The target, a DUF1127 domain-containing protein from Roseobacteraceae: MAQALNATTQTLGFADRFAEFRKNLADRWARYRVYQETLAELSHLDDRDLLDLGMSRSQIRQVALEAAYGN

The starting antibody Fv: VH: EVQLVESGGALVQPGRSLRLSCAASGFTFGNTFMHWVRQAPGKGLEWVSGIDGNGGSTGYADSVKGRFTISRDNAKNSLYLQVNSLRAEDTALYYCVKLENYYDPDGLPAIFEAYWGQGTLVTVSS VL: DIVMTQFPLSLPVTPGEPASISCRSSQSLQDSDGNNYLDWYLQKPGQSPQLLIYLNYIRASGVPDRFSGSGSGTDFTLKISRVEAEDVGVYYCMQASKLPTFGQGTRLEIK

Structure prediction before any mutation:
Amino acid sequence: MAQALNATTQTLGFADRFAEFRKNLADRWARYRVYQETLAELSHLDDRDLLDLGMSRSQIRQVALEAAYGN
Amino acid sequence: EVQLVESGGALVQPGRSLRLSCAASGFTFGNTFMHWVRQAPGKGLEWVSGIDGNGGSTGYADSVKGRFTISRDNAKNSLYLQVNSLRAEDTALYYCVKLENYYDPDGLPAIFEAYWGQGTLVTVSS
Amino acid sequence: DIVMTQFPLSLPVTPGEPASISCRSSQSLQDSDGNNYLDWYLQKPGQSPQLLIYLNYIRASGVPDRFSGSGSGTDFTLKISRVEAEDVGVYYCMQASKLPTFGQGTRLEIK
């Protein structure tokens, strides 16, 4: 029991901290891809299709940002 | 423009010490991992050491552990490598490296780049 | 340390033809999130290394789409769909799932 608790509370070494930093960057890249893909898909729609989705062309960027980053 | 400029390399005899420096500009220095990578003449790349953004965590390749010390001064935007007890096999061009760069000022376009200096040459010869 | 082995070590190619460079690791580079912690670098003659591929699938800024990474776990491939004269240099894989280590390099030359 004490060995398992100590193992779960060990401080991360340099390699693990660097890997975690790189994971965070990869997640930010994945969100950027969602933004770009959403922006491209909505930008190809005509104004009638956008209206059917409940938005105007001026709202496309904001909708894409919300899809990617949740705001 | 991102710049990494190394200095402090010299021709020295075995057993001597040098302090390598890297001046950084064009990015926020204090929140990123920094590294030293070396390349012996005509040979491949070897990672030497790394340090986290605040200097609290450091890593070293086995070949240099105990002899080299990485450090940084974030107020001066500078990275250092103290290289002690130099051996012939430490002869190399030493690069200051930012292995990945992610730029996202508004939650918008991510730019992945790595930045390498031009290197500073350490030659260890009797 | 994770040992990275590249092959071939020398790769002569004809301009316009595809090229493949392989990289094998002594341990899996894939983490629980599914990412493979393997990067590709190119060192052109007389220059510092430049990043080509991040985490096996992300092309770095300014890298043409003729470059791509594939593979997972312990076996990875960098592909160049159509080699151009500017692609000459030494290609390195690098892992960073543990303390970083590089492969020994693959020299790409034009025949």

The site ran along a helical stretch of the target. At one end, target F14, F18 and F21 lay against heavy F33, with heavy H35, W47 and L99 and light CDR3 completing the cradle. Target R17 formed a salt bridge with heavy D52, and target R22 with light D39. Farther along, heavy CDR3 reached target L25, R28, W29, Y32 and Y35.

All structures and binding outcomes here were predicted, and none was measured. Numbering is sequential along each chain, binder residues are marked heavy or light, and the template means the best design at the time.

The first variant was heavy T58Y + P109V. The threonine had grazed target F14, and the proline had rested on target Y32. The pair seemed to leave predicted affinity where it was, so the template stood. The tyrosine still only grazed F14, while the valine lay against target R28, apparently an even trade.

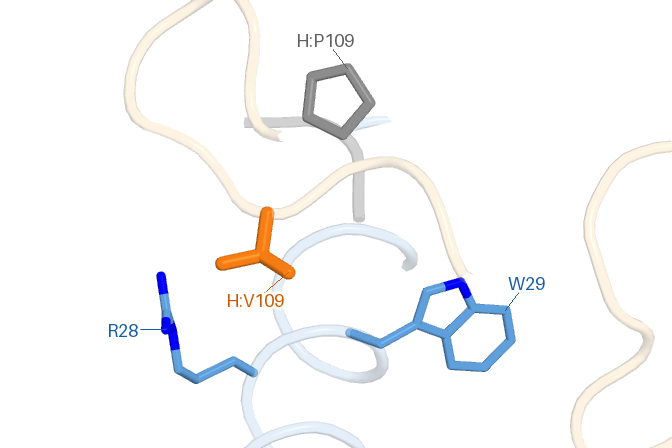
Heavy P109V near target R28 and W29, with the old binder laid onto the new pose, the old side chain gray, the new one orange and target residues blue. These views use one predicted model apiece and draw its polar contacts as dashes; the text counts only contacts that most of the models share.

Heavy P109I + A110Y replaced neighbouring CDR3 residues that both lay on target Y32. The computed call was no difference, and neither was kept. The isoleucine only brushed Y32 and the tyrosine settled against target R28, so the extra bulk seemed merely to move the contact.

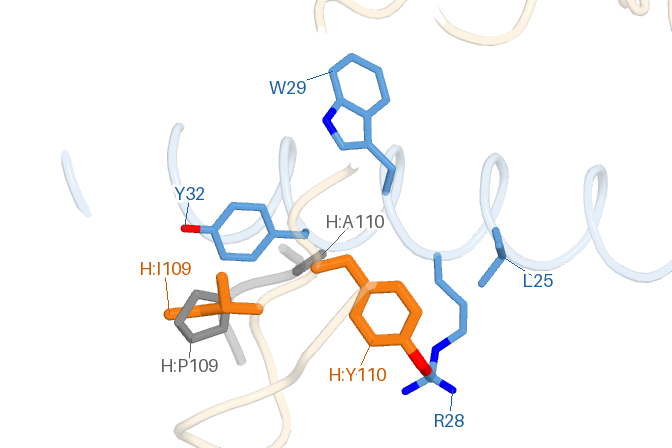
Heavy P109I + A110Y with target L25, R28, W29 and Y32.

In light Y37F + K98R, the old tyrosine had leaned on target A19 and the lysine had skimmed target A15. Built into the template, the replacements preserved predicted binding and were set aside. The phenylalanine kept A19 and reached target K23, suggesting that the hydroxyl was dispensable, while the arginine stayed peripheral.

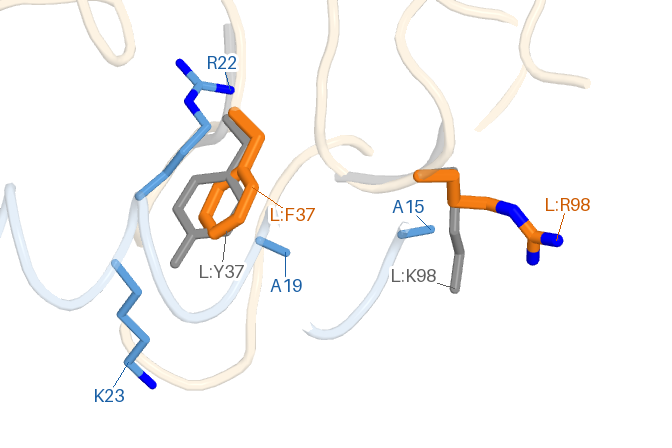
Light Y37F + K98R with target A15, A19, R22 and K23.

Heavy G50R + light Y54E changed a glycine just within reach of target F14 and a framework tyrosine lying against target R22. Predicted binding decreased sharply, and the variant was dropped. It could not be placed on the target with confidence, so there were no contacts to interpret. An arginine might have crowded the F14 cradle.

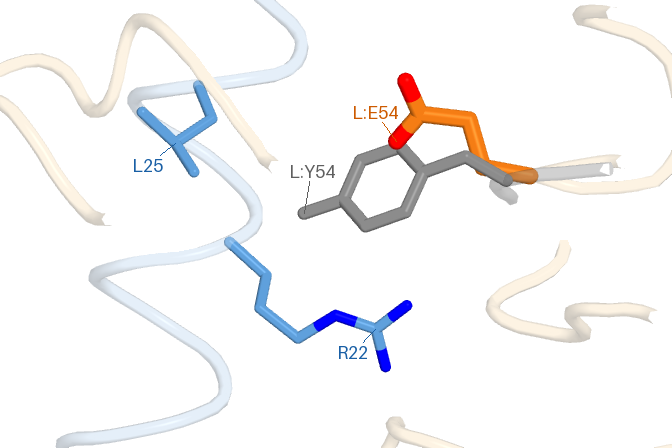
Light Y54E near target R22 and L25, with the variant laid onto the earlier design's pose.

Next came heavy S57T + P109I. The serine had hydrogen-bonded to the target F14 backbone and touched R17, and the proline had met target Y32. The variant tied on predicted affinity, leaving the template in place. The threonine touched F14 and R17 without that hydrogen bond, and the isoleucine held Y32, so similar packing probably sufficed.

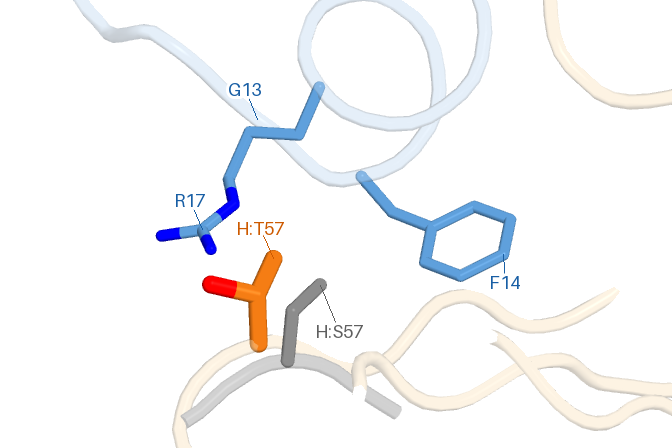
Heavy S57T with target G13, F14 and R17.

Heavy E100H + light Y37F altered a glutamate lying across target F18, F21 and L25, and the tyrosine on target A19. Modelled affinity held steady, and the template was unchanged. The phenylalanine kept A19, but the histidine made no lasting contact, which suggested that the glutamate had gained little from its hydrophobic surroundings.

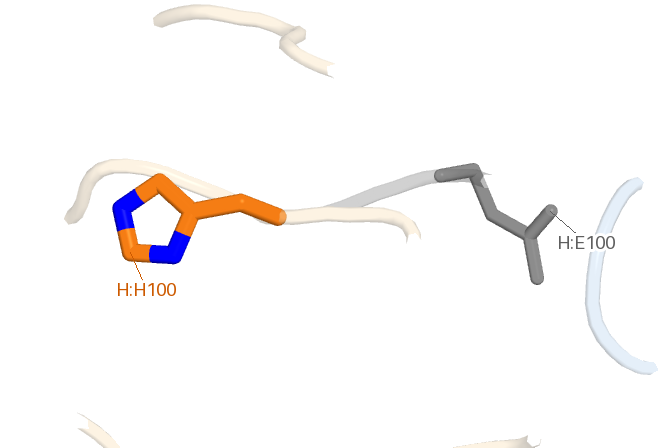
Heavy E100H, with the old binder laid onto the new pose and no target residue close enough to draw.

Heavy A110L + light Y54E replaced the alanine on target Y32 and the tyrosine on target R22. Predicted affinity appeared unmoved, and neither was carried forward. The leucine stayed on Y32, and the glutamate formed a salt bridge with R22. Since light Y54E was tolerated here, heavy G50R became the likelier cause of the earlier collapse.

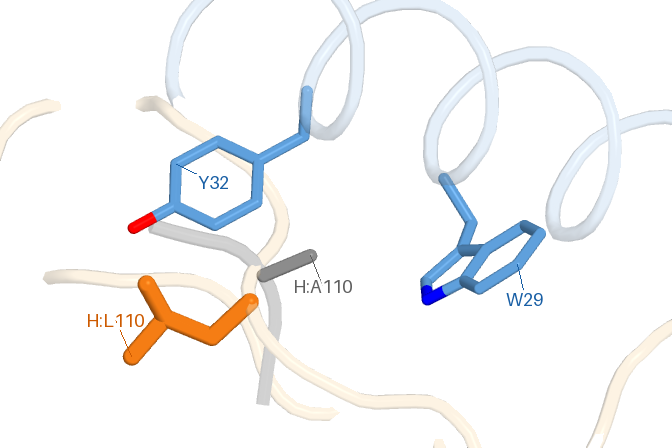
Heavy A110L with target W29 and Y32.

In heavy G55R + light S97D, the CDR2 glycine had made no persistent contact and the CDR3 serine had grazed target A19. The computed call was better, and this became the template. Neither new side chain engaged more than its predecessor. Elsewhere, heavy L99 reached target F21 and heavy N101 hydrogen-bonded to its backbone, while heavy E100 eased off F21 and L25. The benefit looked indirect and could not be assigned to either replacement.

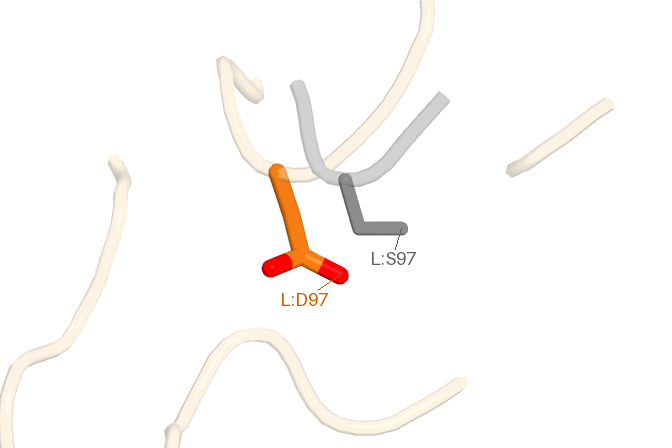
Light S97D, with no target residue close enough to draw.

Heavy L99P + light D33V changed the leucine on target F18 and F21, and an aspartate paired with target K23 but close to the like charge of target D27. In the new template, they loosened predicted binding and were discarded. The proline held only F18, the valine scarcely reached K23, and heavy N101 lost its hydrogen bond to F21. Either reduced packing or the missing salt bridge could have been responsible.

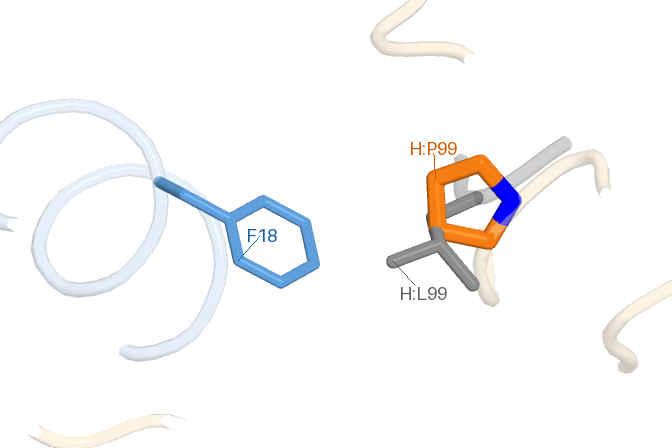
Heavy L99P with target F18, the old binder laid onto the new pose.

Heavy Y102K + Y103P replaced adjacent CDR3 tyrosines, the first by then without a stable contact and the second against target R28. Predicted binding increased, and both replacements joined the template. Neither new residue held the target, but heavy D104 and D106 now formed salt bridges with R28, and D106 also touched target Y69. The loop had probably rearranged to present its acids to the arginine.

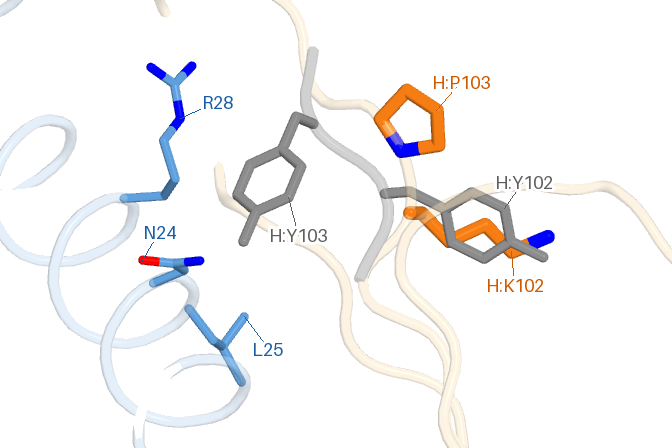
Heavy Y102K + Y103P with target N24, L25 and R28.

Heavy S57R + light D33N changed the serine on target F14 and the aspartate paired with target K23. The variant lost to the template on predicted affinity. The arginine lay against target F14 and R17, the asparagine only brushed K23 and D27, and the heavy CDR3 salt bridges to target R28 disappeared. Positive charge beside R17, or the lost pairing with K23, may have shifted the pose.

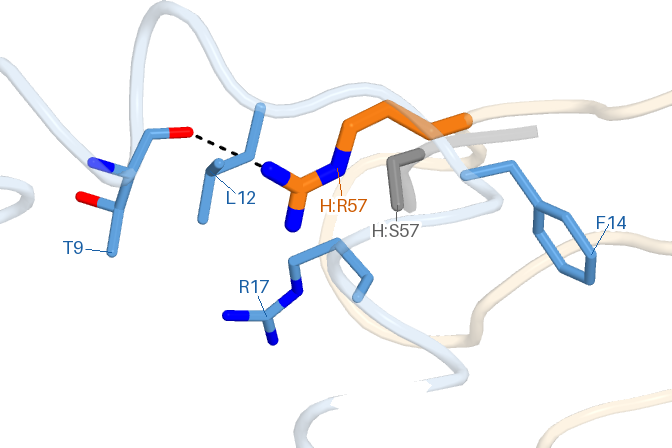
Heavy S57R with target T9, L12, F14 and R17.

In heavy F33L + G59R, the phenylalanine had spanned target F14, R17, F18 and F21, and the glycine had just met F14. Modelled affinity fell steeply, and the template stood. The leucine reached the same residues, while the arginine pressed on F14 and heavy W47 lost hold of it. A smaller side chain may have filled the cradle poorly, or the arginine may have wedged it open.

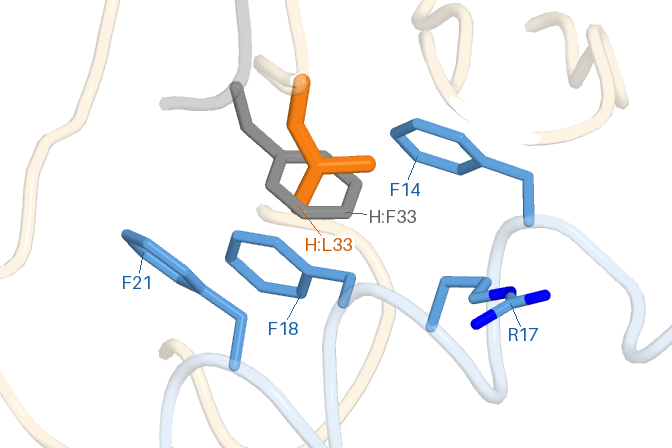
Heavy F33L with target F14, R17, F18 and F21.

Heavy R55Q + light N35D replaced an arginine that now lay against the like-charged target R17, and an asparagine on target A26. Predicted affinity seemed to stay level, and neither was kept. The glutamine retained R17 without the repulsion. The aspartate gained a salt bridge to target K23 but sat near target D27, which may have cancelled the benefit.

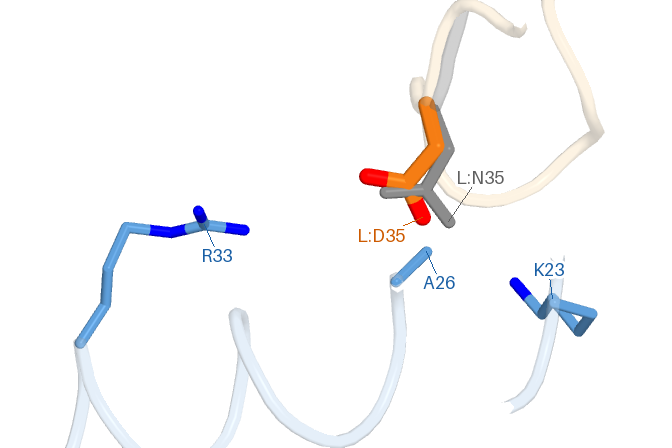
Light N35D with target K23, A26 and R33.

Heavy L99H + D106S changed the leucine on target F18 and F21 and the aspartate engaging target R28 and Y69. The computed call was worse, and the pair was dropped. The histidine kept only F21, the serine disengaged, and heavy D104 also let go of R28. Both hydrophobic packing and charge pairing had suffered, and either could account for the loss.

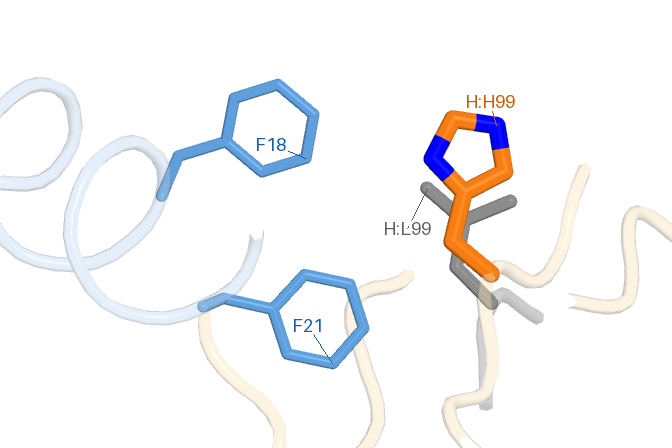
Heavy L99H with target F18 and F21.

Light D33N + Y37N altered the CDR1 aspartate paired with target K23 and the tyrosine then against target R22 and K23. They preserved predicted binding without displacing the template. Light D31 and the new light N33 both lacked salt bridges to K23, while light N37 hydrogen-bonded to R22. Unless that bond compensated, the K23 pairing mattered little, pointing to the heavy replacements in the earlier light D33 variants.

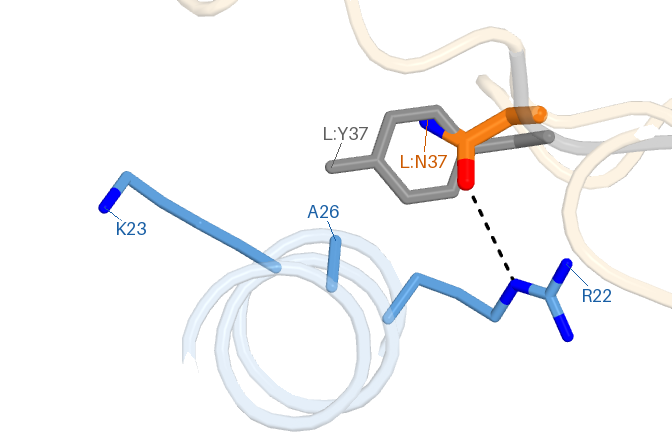
Light Y37N with target R22, K23 and A26.

In heavy N31W + L99M, the asparagine had skimmed target F21 and the leucine had covered F18 and F21. Predicted binding decreased, so the template stayed. The tryptophan found no stable partner and the methionine kept both rings, yet the salt bridges to target R28 were lost. The local contacts did not explain that distant change.

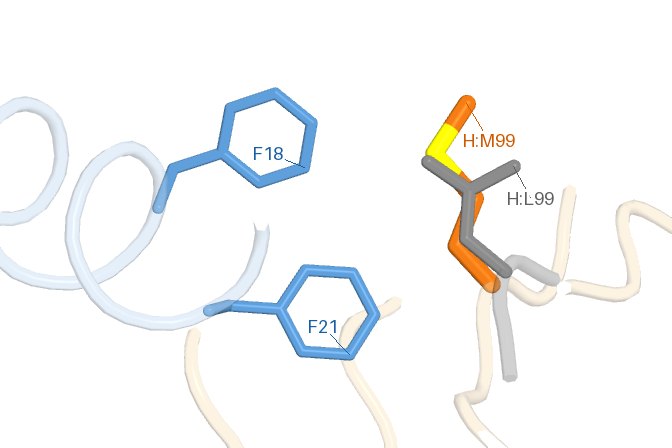
Heavy L99M with target F18 and F21.

Heavy R55Y + E100Y replaced the arginine against target R17 and a glutamate that by then only grazed target F21. The variant lost heavily to the template on predicted affinity. Heavy Y55 kept R17 and heavy Y100 lodged against target F18 and R22, but heavy L99 and N101 both came off F21. Since glutamine at heavy 55 and histidine at heavy 100 had been tolerated, I suspected crowding by the larger ring at 100.

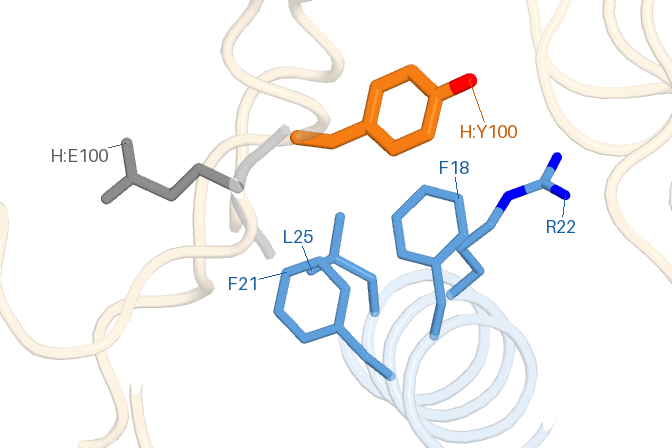
Heavy E100Y with target F18, F21, R22 and L25, the old binder laid onto the new pose.

Heavy P109A + light A96S changed the proline on target W29 and Y32 and the alanine on target F18 and R22. Modelled affinity fell, and the variant was set aside. Both new residues kept those partners, and the serine added a hydrogen bond to R22, but the salt bridges to target R28 again vanished. Heavy P109 had been replaceable before those bridges formed, so it may have come to brace the loop, though the serine could also have been responsible.

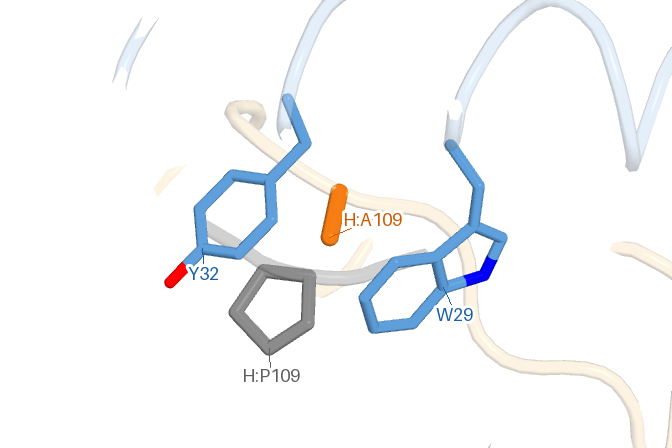
Heavy P109A with target W29 and Y32.

The best design overall carried heavy G55R + Y102K + Y103P and light S97D. It was predicted to bind far better than the start, with moderate confidence in the interface.

Its sequence: VH: EVQLVESGGALVQPGRSLRLSCAASGFTFGNTFMHWVRQAPGKGLEWVSGIDGNRGSTGYADSVKGRFTISRDNAKNSLYLQVNSLRAEDTALYYCVKLENKPDPDGLPAIFEAYWGQGTLVTVSS VL: DIVMTQFPLSLPVTPGEPASISCRSSQSLQDSDGNNYLDWYLQKPGQSPQLLIYLNYIRASGVPDRFSGSGSGTDFTLKISRVEAEDVGVYYCMQADKLPTFGQGTRLEIK

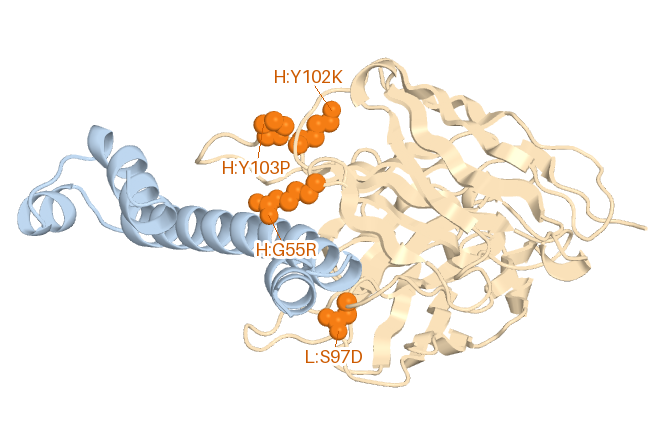
The whole final complex, with the target pale blue, the binder pale orange and side chains that differ from the start as orange spheres.

The predictions favored a close hydrophobic cradle for target F14, F18 and F21, with aromatics at heavy 33 and 47, leucine at heavy 99, and light A96, L99 and P100 alongside. Around it they favored acids facing the target's arginines: heavy D52 for R17, light D39 for R22, and heavy D104 and D106 for R28, a pairing lost in several weaker variants. Heavy N101 held the target F21 backbone, while heavy F112 and P109 gave nonpolar cover to target L25, W29 and Y32. Both gains came from residues with little direct contact, apparently by repositioning others, whereas light CDR1 accepted changes without benefit.

The predictions disfavored variants with arginine beside target F14 at heavy 50, 57 or 59, tyrosine at heavy 100, or replacements of heavy F33 or L99. Because every replacement came paired with another, these remained inferences, but together they favored leaving the cradle uncrowded and keeping the heavy CDR3 acids on target R28.